The target is a type II toxin-antitoxin system RelE/ParE family toxin from Methanosarcinales.

Target sequence: MTYRVVTTPRFEKETKVLFKKDPVLFNRFKKAATSIRDNPECGKPLRNVLKGYRRVHVGHFVLIYEIDGDNNIITLVSFTHHDKAY

Starting nanobody, numbered sequentially along the chain: QVKLEESGGGLVQAGGSLRLSCAASGSTVSDYDVGWFRQAPGKEREFVADIRSKDGSTYYADSVKGRFTIYRDNYKNTVYLQMNSLKPEDTAVYYCNASPGSTFFDYWGQGTQVTVSS

Folding the sequences together gives this model.
């Protein structure tokens, strides 16, 4: 089953300028997104208010995403610098 | 790079039909996974239907299976959503979404309103 990857407005806002200015980070993100598409459970599951979401680290950023296994959709929810996430 | 323009929305009575169009420009639509999402007031955006670039396979939300058909016309560079047997619950803004096969960024259209009266 091939998952389709979509984004949220938050993800788009966080990444539009960032990926343009930092091609190395963008390449790391592309590899991470490909890994998530091919193996959606590769990220760490989150708990409590974020239950149902997963995360992976991409450099110093945290990529939060959600899996809809019924429709084969992965939603990239946010891409936040680790320091600002904590 | 790709721009998406939705059209075909409107007001229709329950039991009626509409065909939504998602016209792509700036890129070839068959290079993208293209689908439809919808959002009713006060609700989260939900998946409706999808057609995949690689093999043309289609996916449907359970709530629309048997009533909606997604298909692609490569000559018109357009993806269609044929909606039959419409119900008031189908009332929403319908958004077209295209994702490249490389999973980089996706593109959203501006949306088209579908209103189904009882």
């Amino acid at each position: 089953m091939t998952y389709r990857v979509v984004t949220t407005p938050r993800f788009e806002k966080e990444t539009k300028v960032l990926f343009k200015k930092d091609p190395v980070l963008f390449n790391r993100f592309k590899k991470a997104a490909t890994s998530i598409r091919d193996n959606p459970e590769c990220g760490k599951p989150l708990r409590n208010v974020l239950k149902g979401y997963r995360r992976v680290h991409v450099g110093h950023f945290v990529l939060i995403y959600e899996i809809d296994g019924d429709n084969n959709i992965i939603t990239l929810v946010s891409f936040t610098h680790h320091d600002k996430a904590y | 790079q790709v721009k998406l323009e939705e059209s075909g929305g409107g007001l229709v009575q329950a039991g009626g039909s509409l065909r939504l169009s998602c016209a792509a420009s700036g890129s070839t639509v068959s290079d993208y996974d293209v689908g439809w999402f919808r959002q009713a007031p006060g609700k989260e955006r939900e998946f409706v239907a999808d057609i995949r670039s690689k093999d043309g396979s289609t996916y449907y939300a359970d709530s629309v299976k048997g009533r909606f058909t997604i298909y692609r016309d490569n000559y018109k560079n357009t993806v269609y959503l044929q909606m039959n047997s419409l119900k008031p619950e189908d009332t929403a803004v319908y958004y077209c979404n295209a994702s490249p096969g490389s999973t980089f960024f996706d593109y959203w259209g501006q949306g088209t309103q579908v209103t189904v009266s009882s």

All structures and outcomes here are computed predictions, with no measurements behind them.

The first step, Gly35→Arg/Tyr59→Ile, ranks worse than the starting nanobody, which remains the reference. Originally, Gly35 in CDR1 grazes target Arg4, and Tyr59 in CDR2 brushes target Met1, Asn71 and Asn72. The variant cannot be placed reliably, so crowding or repulsion between the two arginines is only a possible cause.

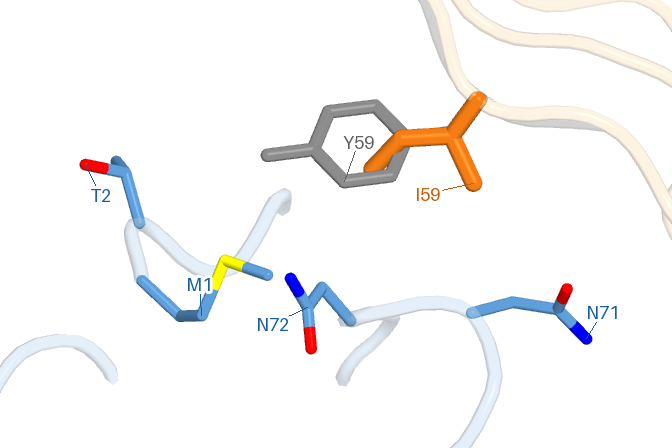
Tyr59→Ile is overlaid on the earlier pose, with the old side chain gray, the new one orange and target Met1, Thr2, Asn71 and Asn72 blue. Dashes in these pictures mark polar contacts in a single prediction; only those that persist from model to model count as bonds in the text.

Ser99→Asp, in CDR3, is predicted to weaken binding. The serine lightly touches target Arg4 and Val5. An acid might seem a natural partner for that arginine, but no dependable complex emerges to show why it fares poorly.

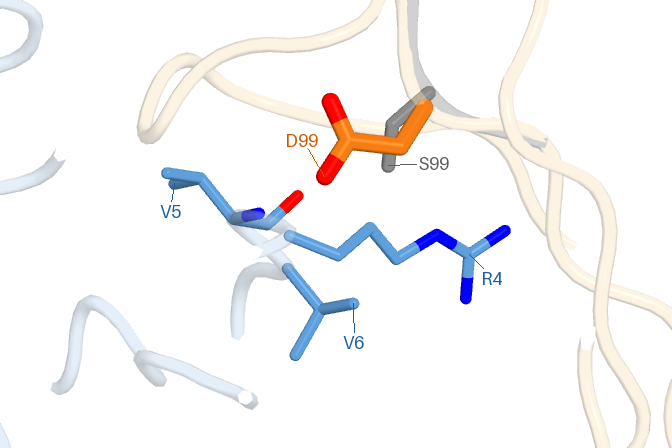
Ser99→Asp is superimposed on the earlier pose beside target Arg4, Val5 and Val6.

The pair Ser99→Asp/Ser102→Glu also ranks worse. Binder Ser102 has no stable target contact to lose, and a second acid in CDR3 does not rescue the first. The binding geometry is again uncertain.

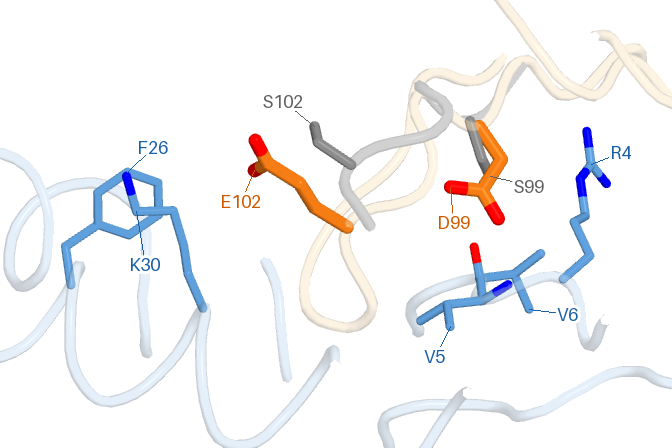
Ser99→Asp/Ser102→Glu is laid over the earlier pose with target Arg4, Val5, Phe26 and Lys30.

With Gly35→Trp/Asp50→Tyr, predicted binding weakens. Asp50 in CDR2 lies against target Arg4 and forms a salt bridge with it. Removing that charge while adding two large rings nearby may spoil the arginine's niche, although the variant has no trustworthy pose to confirm this.

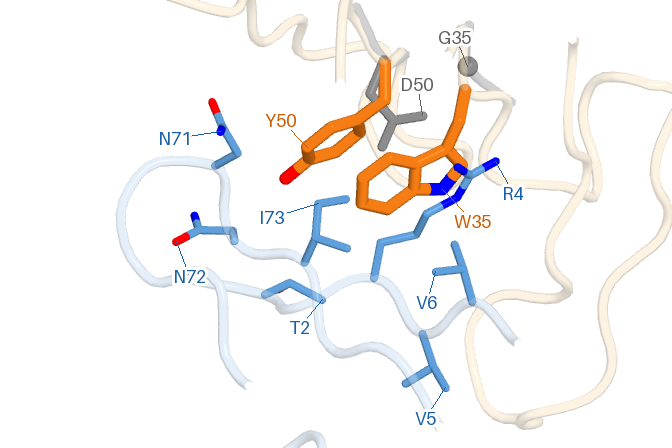
Gly35→Trp/Asp50→Tyr is overlaid on the earlier pose near target Arg4, Val6, Asn71 and Ile73.

Phe105→Arg/Asp106→Ser, in CDR3, ranks far better and becomes the reference. Before the change, Phe105 rests on target Phe19 and Phe26, while Asp106 hydrogen-bonds to target Thr7 but sits close to the like charge of Glu12 on a target helix. Afterward, Arg105 forms a salt bridge with that glutamate. Ser106 keeps the bonds to Thr7 and adds others from its own backbone to target Thr7 and Glu12. Binder Trp108 also gains a bond to the Thr7 backbone, while Gly101 loses one to target Arg37. Turning repulsion into attraction probably explains the gain, though this step cannot divide the credit between the mutations.

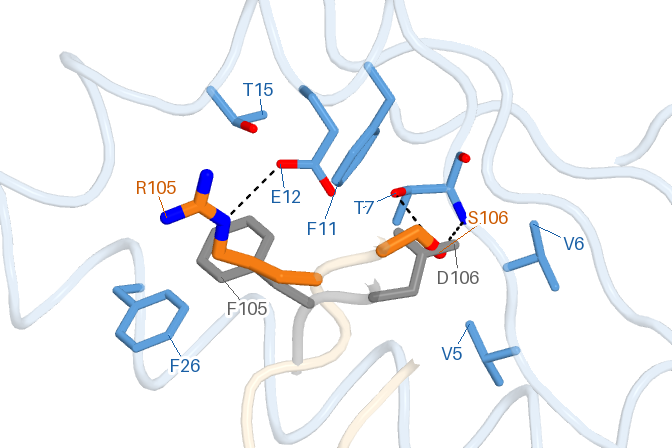
Phe105→Arg/Asp106→Ser is shown with target Thr7, Glu12, Thr15 and Phe26.

Ser99→Gln/Arg105→Ala is predicted to weaken binding greatly. Glutamine preserves the hydrogen bond that Ser99 now makes to the backbone of target Val5, but alanine cannot form the salt bridge to target Glu12. Packing on target Arg4 and Thr34 also loosens. The missing charge pair is the likelier cause.

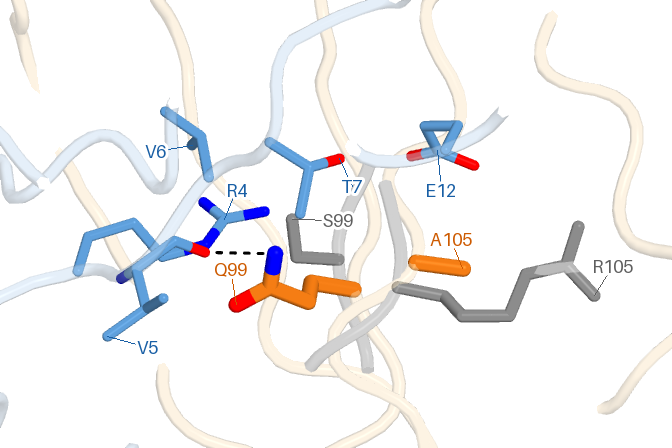
Ser99→Gln/Arg105→Ala appears beside target Val5, Thr7 and Glu12.

Val29→Leu/Gly101→Pro ranks better, and both mutations are carried forward. Position 29 in CDR1 makes no lasting target contact with either side chain, and position 101 in CDR3 only skims target Arg37 before and after. Elsewhere, Arg105 gains a hydrogen bond to target Thr15 and packing against target Phe19, while Ser99 loses its bond to target Val5. Proline may stiffen the loop in a useful shape, but the mutated residues' own contacts do not explain the result.

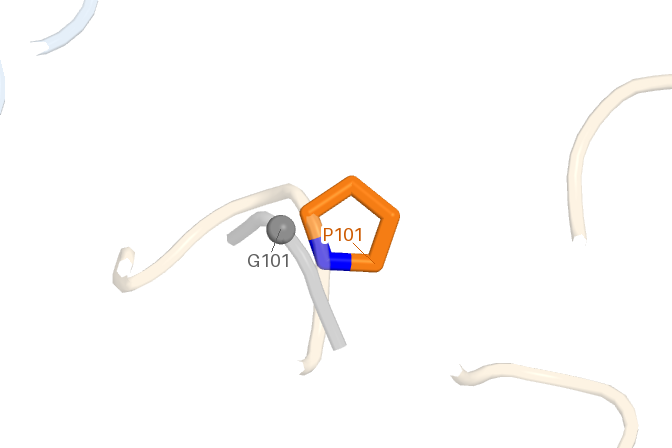
Gly101→Pro is shown with no target residue near enough to draw.

Arg105→Ser/Ser106→Ala ranks far worse. In the reference, Arg105 pairs with target Glu12, bonds to Thr15 and lies against Phe19 and Phe26; the short serine holds none of them. Ala106 lacks a hydroxyl and merely brushes target Thr7 and Glu12, where Ser106 is hydrogen-bonded. The step appears to remove two neighboring anchors at once.

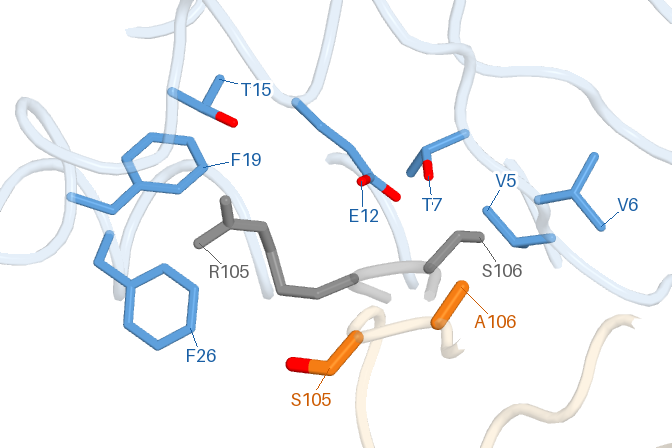
Arg105→Ser/Ser106→Ala is drawn with target Thr7, Glu12, Thr15, Phe19 and Phe26.

For Gly35→Arg/Ser106→Phe, the prediction is much weaker binding. Both mutations put bulky side chains where small ones approach the target, at Arg4 and Thr7 respectively, and phenylalanine cannot supply serine's side-chain hydrogen bonds. Crowding is plausible, but the variant has no credible pose to examine.

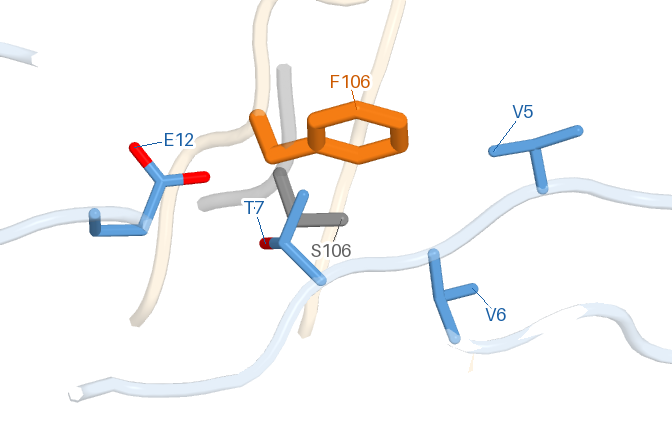
Ser106→Phe is shown near target Val5, Val6, Thr7 and Glu12.

Asp33→Trp, in CDR1, ranks worse. Tryptophan keeps the packing and backbone hydrogen bond to target Arg4 and spreads onto target Thr2 and Tyr3. However, Arg105 loses its packing on target Glu12 and its bond to Thr15, and framework Glu44 loses a salt bridge to target Lys51. The added local contact may come at the expense of fit elsewhere.

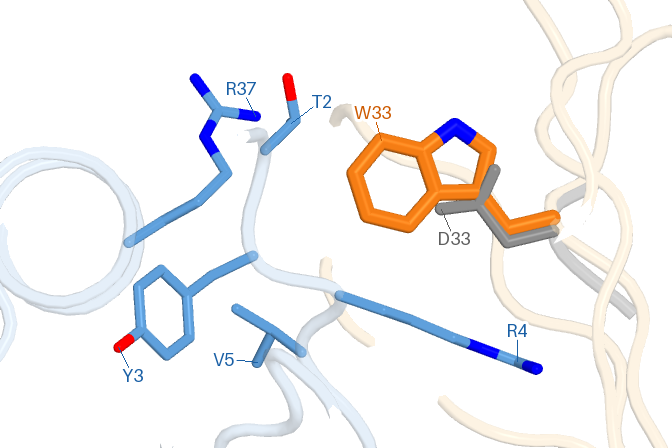
Asp33→Trp appears with target Thr2, Tyr3 and Arg4.

The step Val34→Ile/Phe104→Thr is predicted to weaken binding. Either residue at binder position 34 only grazes target Arg4. Phe104 in CDR3, by contrast, nestles among target Val5 and the helical residues Phe29, Lys30, Ala33, Thr34 and Arg37, while threonine makes no stable contact. Binder Thr103 and Arg105 lose packing too. Vacating the ring's pocket is probably the main cost.

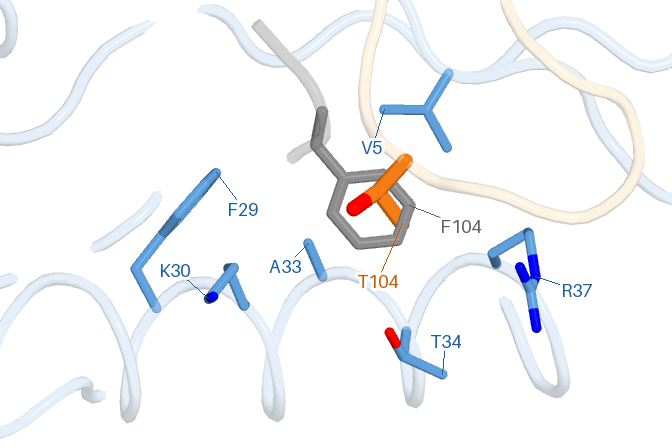
Phe104→Thr is shown among target Val5, Phe29, Lys30, Ala33, Thr34 and Arg37.

On its own, the reversion Arg105→Phe ranks worse. The ring rests against target Phe26 but can offer neither the salt bridge to target Glu12 nor the hydrogen bond to Thr15. Neighboring Ser106 also loses part of its hold on target Thr7. Since the serine is still present, this step shows that arginine contributes in its own right.

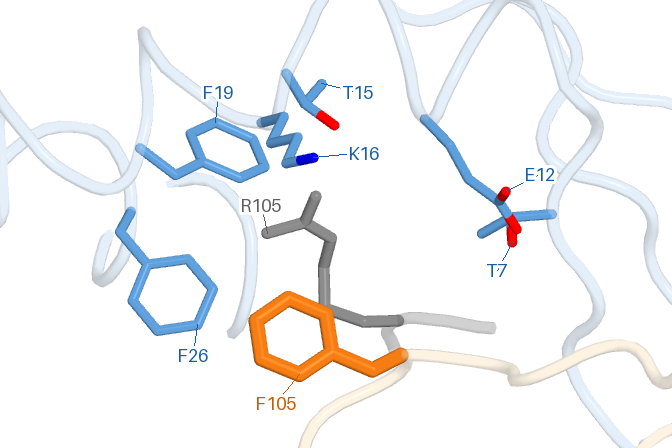
Arg105→Phe is drawn beside target Glu12, Thr15, Phe19 and Phe26.

Asn97→Glu/Ser106→Thr leaves the ranking essentially unchanged and is not kept. Glu97 in CDR3 replaces asparagine's hydrogen bonds to target Arg4 with a salt bridge, and Thr106 reproduces serine's bonds to target Thr7 and Glu12. Binder Asp33 also pairs with Arg4, but binder Arg52 now sits near that like charge, and the bridge from Glu44 to target Lys51 disappears. The gains and losses may cancel.

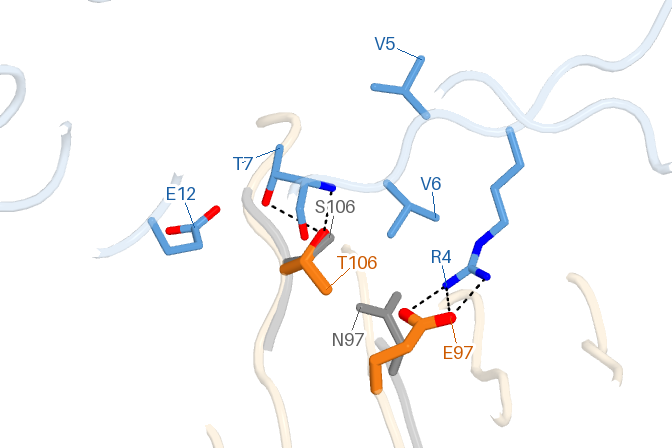
Asn97→Glu/Ser106→Thr appears with target Arg4, Val6, Thr7 and Glu12.

Pro100→Lys is predicted to strengthen binding and joins the reference. Neither residue at this CDR3 position makes a persistent target contact, and framework Trp108 loses its packing on target Val6. The contacts do not account for the improvement; an effect on loop shape or overall charge is conjecture.

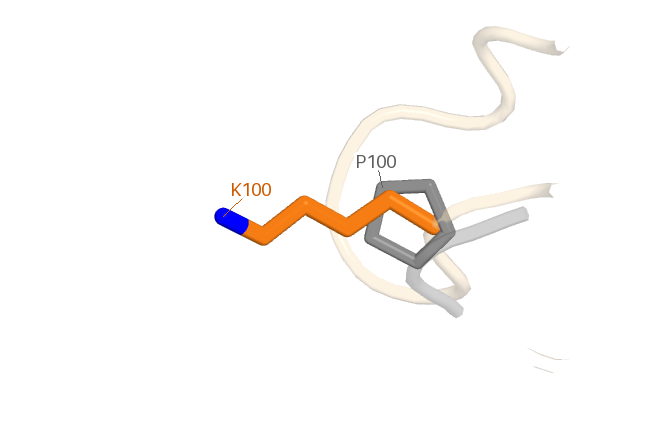
Pro100→Lys is shown without target residues, as none lies close enough.

Arg105→Phe/Ser106→Asn ranks worse. Phe105 trades the polar links to target Glu12 and Thr15 for contact with Phe26. Asn106 bonds to the backbone of target Val5 and Thr7 but lacks serine's other bonds to Thr7 and Glu12. New backbone bonds from binder Val34 and Pro101 to target Arg4 and Arg37, respectively, apparently do not compensate.

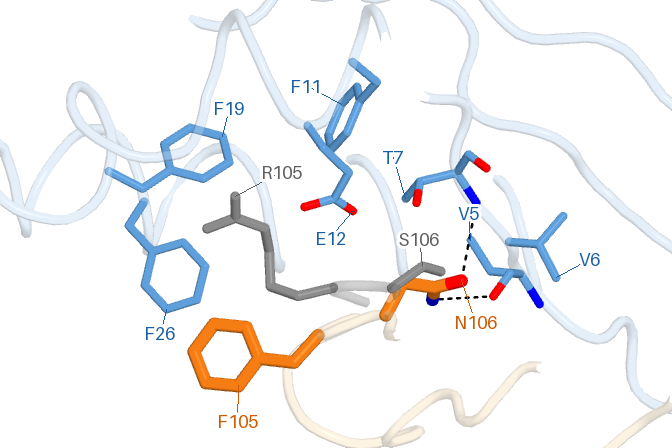
Arg105→Phe/Ser106→Asn is shown with target Val5, Thr7, Glu12 and Phe26.

Applied alone to the reference carrying Lys100, Arg105→Phe is predicted to weaken binding sharply. This time the ring lies against target Phe19. The links to target Glu12 and Thr15 again vanish, along with the bond from the Ser106 backbone to target Thr7 and the packing of Trp108 on target Pro9. Whichever aromatic partner it finds, phenylalanine seems unable to replace arginine's polar interactions.

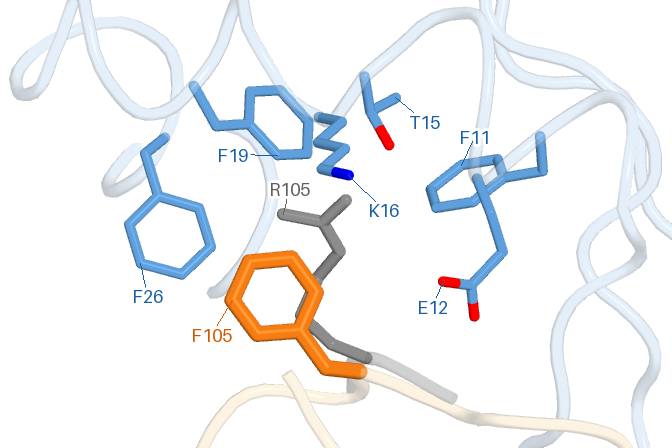
Arg105→Phe appears near target Glu12, Thr15, Lys16, Phe19 and Phe26.

The best design overall carries Val29→Leu/Pro100→Lys/Gly101→Pro/Phe105→Arg/Asp106→Ser. It ranks far better than the start, and its interface is predicted with confidence.

Final sequence: QVKLEESGGGLVQAGGSLRLSCAASGSTLSDYDVGWFRQAPGKEREFVADIRSKDGSTYYADSVKGRFTIYRDNYKNTVYLQMNSLKPEDTAVYYCNASKPSTFRSYWGQGTQVTVSS

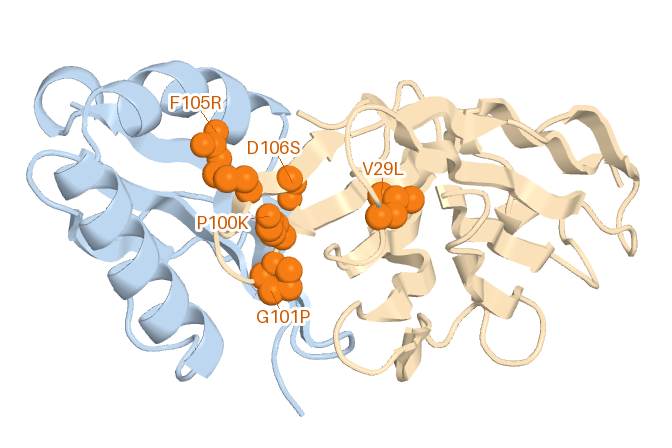
The whole final complex is shown with the target pale blue, the binder pale orange and the side chains that differ from the start as orange spheres.

Against this target, the predictions favor a binder anchored by three consecutive CDR3 residues. Position 104 suits a large hydrophobic ring that fits between target Val5 and the helix bearing Phe29 and Ala33. Position 105 suits arginine, which is long and positive and reaches target Glu12 and Thr15. Position 106 suits a small, neutral hydroxyl side chain that bonds to target Thr7: serine, or apparently threonine, which is tested only alongside another mutation.

Around this core, binder Asp33, Asp50 and Arg52 surround target Arg4, with Asp50 supplying the countercharge, and Thr103 rests on target Phe26. In the framework, Phe47 covers target Asn71 and Ile73, Glu44 pairs with target Lys51, and Trp108 meets target Thr7 and Pro9. Binder Lys100 and the Leu29/Pro101 pair are favored for reasons their contacts leave open.

The predictions argue against replacing binder Arg105, shrinking Phe104, or placing tryptophan at 33 or aspartate at 99. With less certainty, since the mutations come in pairs, they also disfavor bulky residues at binder positions 35 and 106 and an acid next to target Glu12.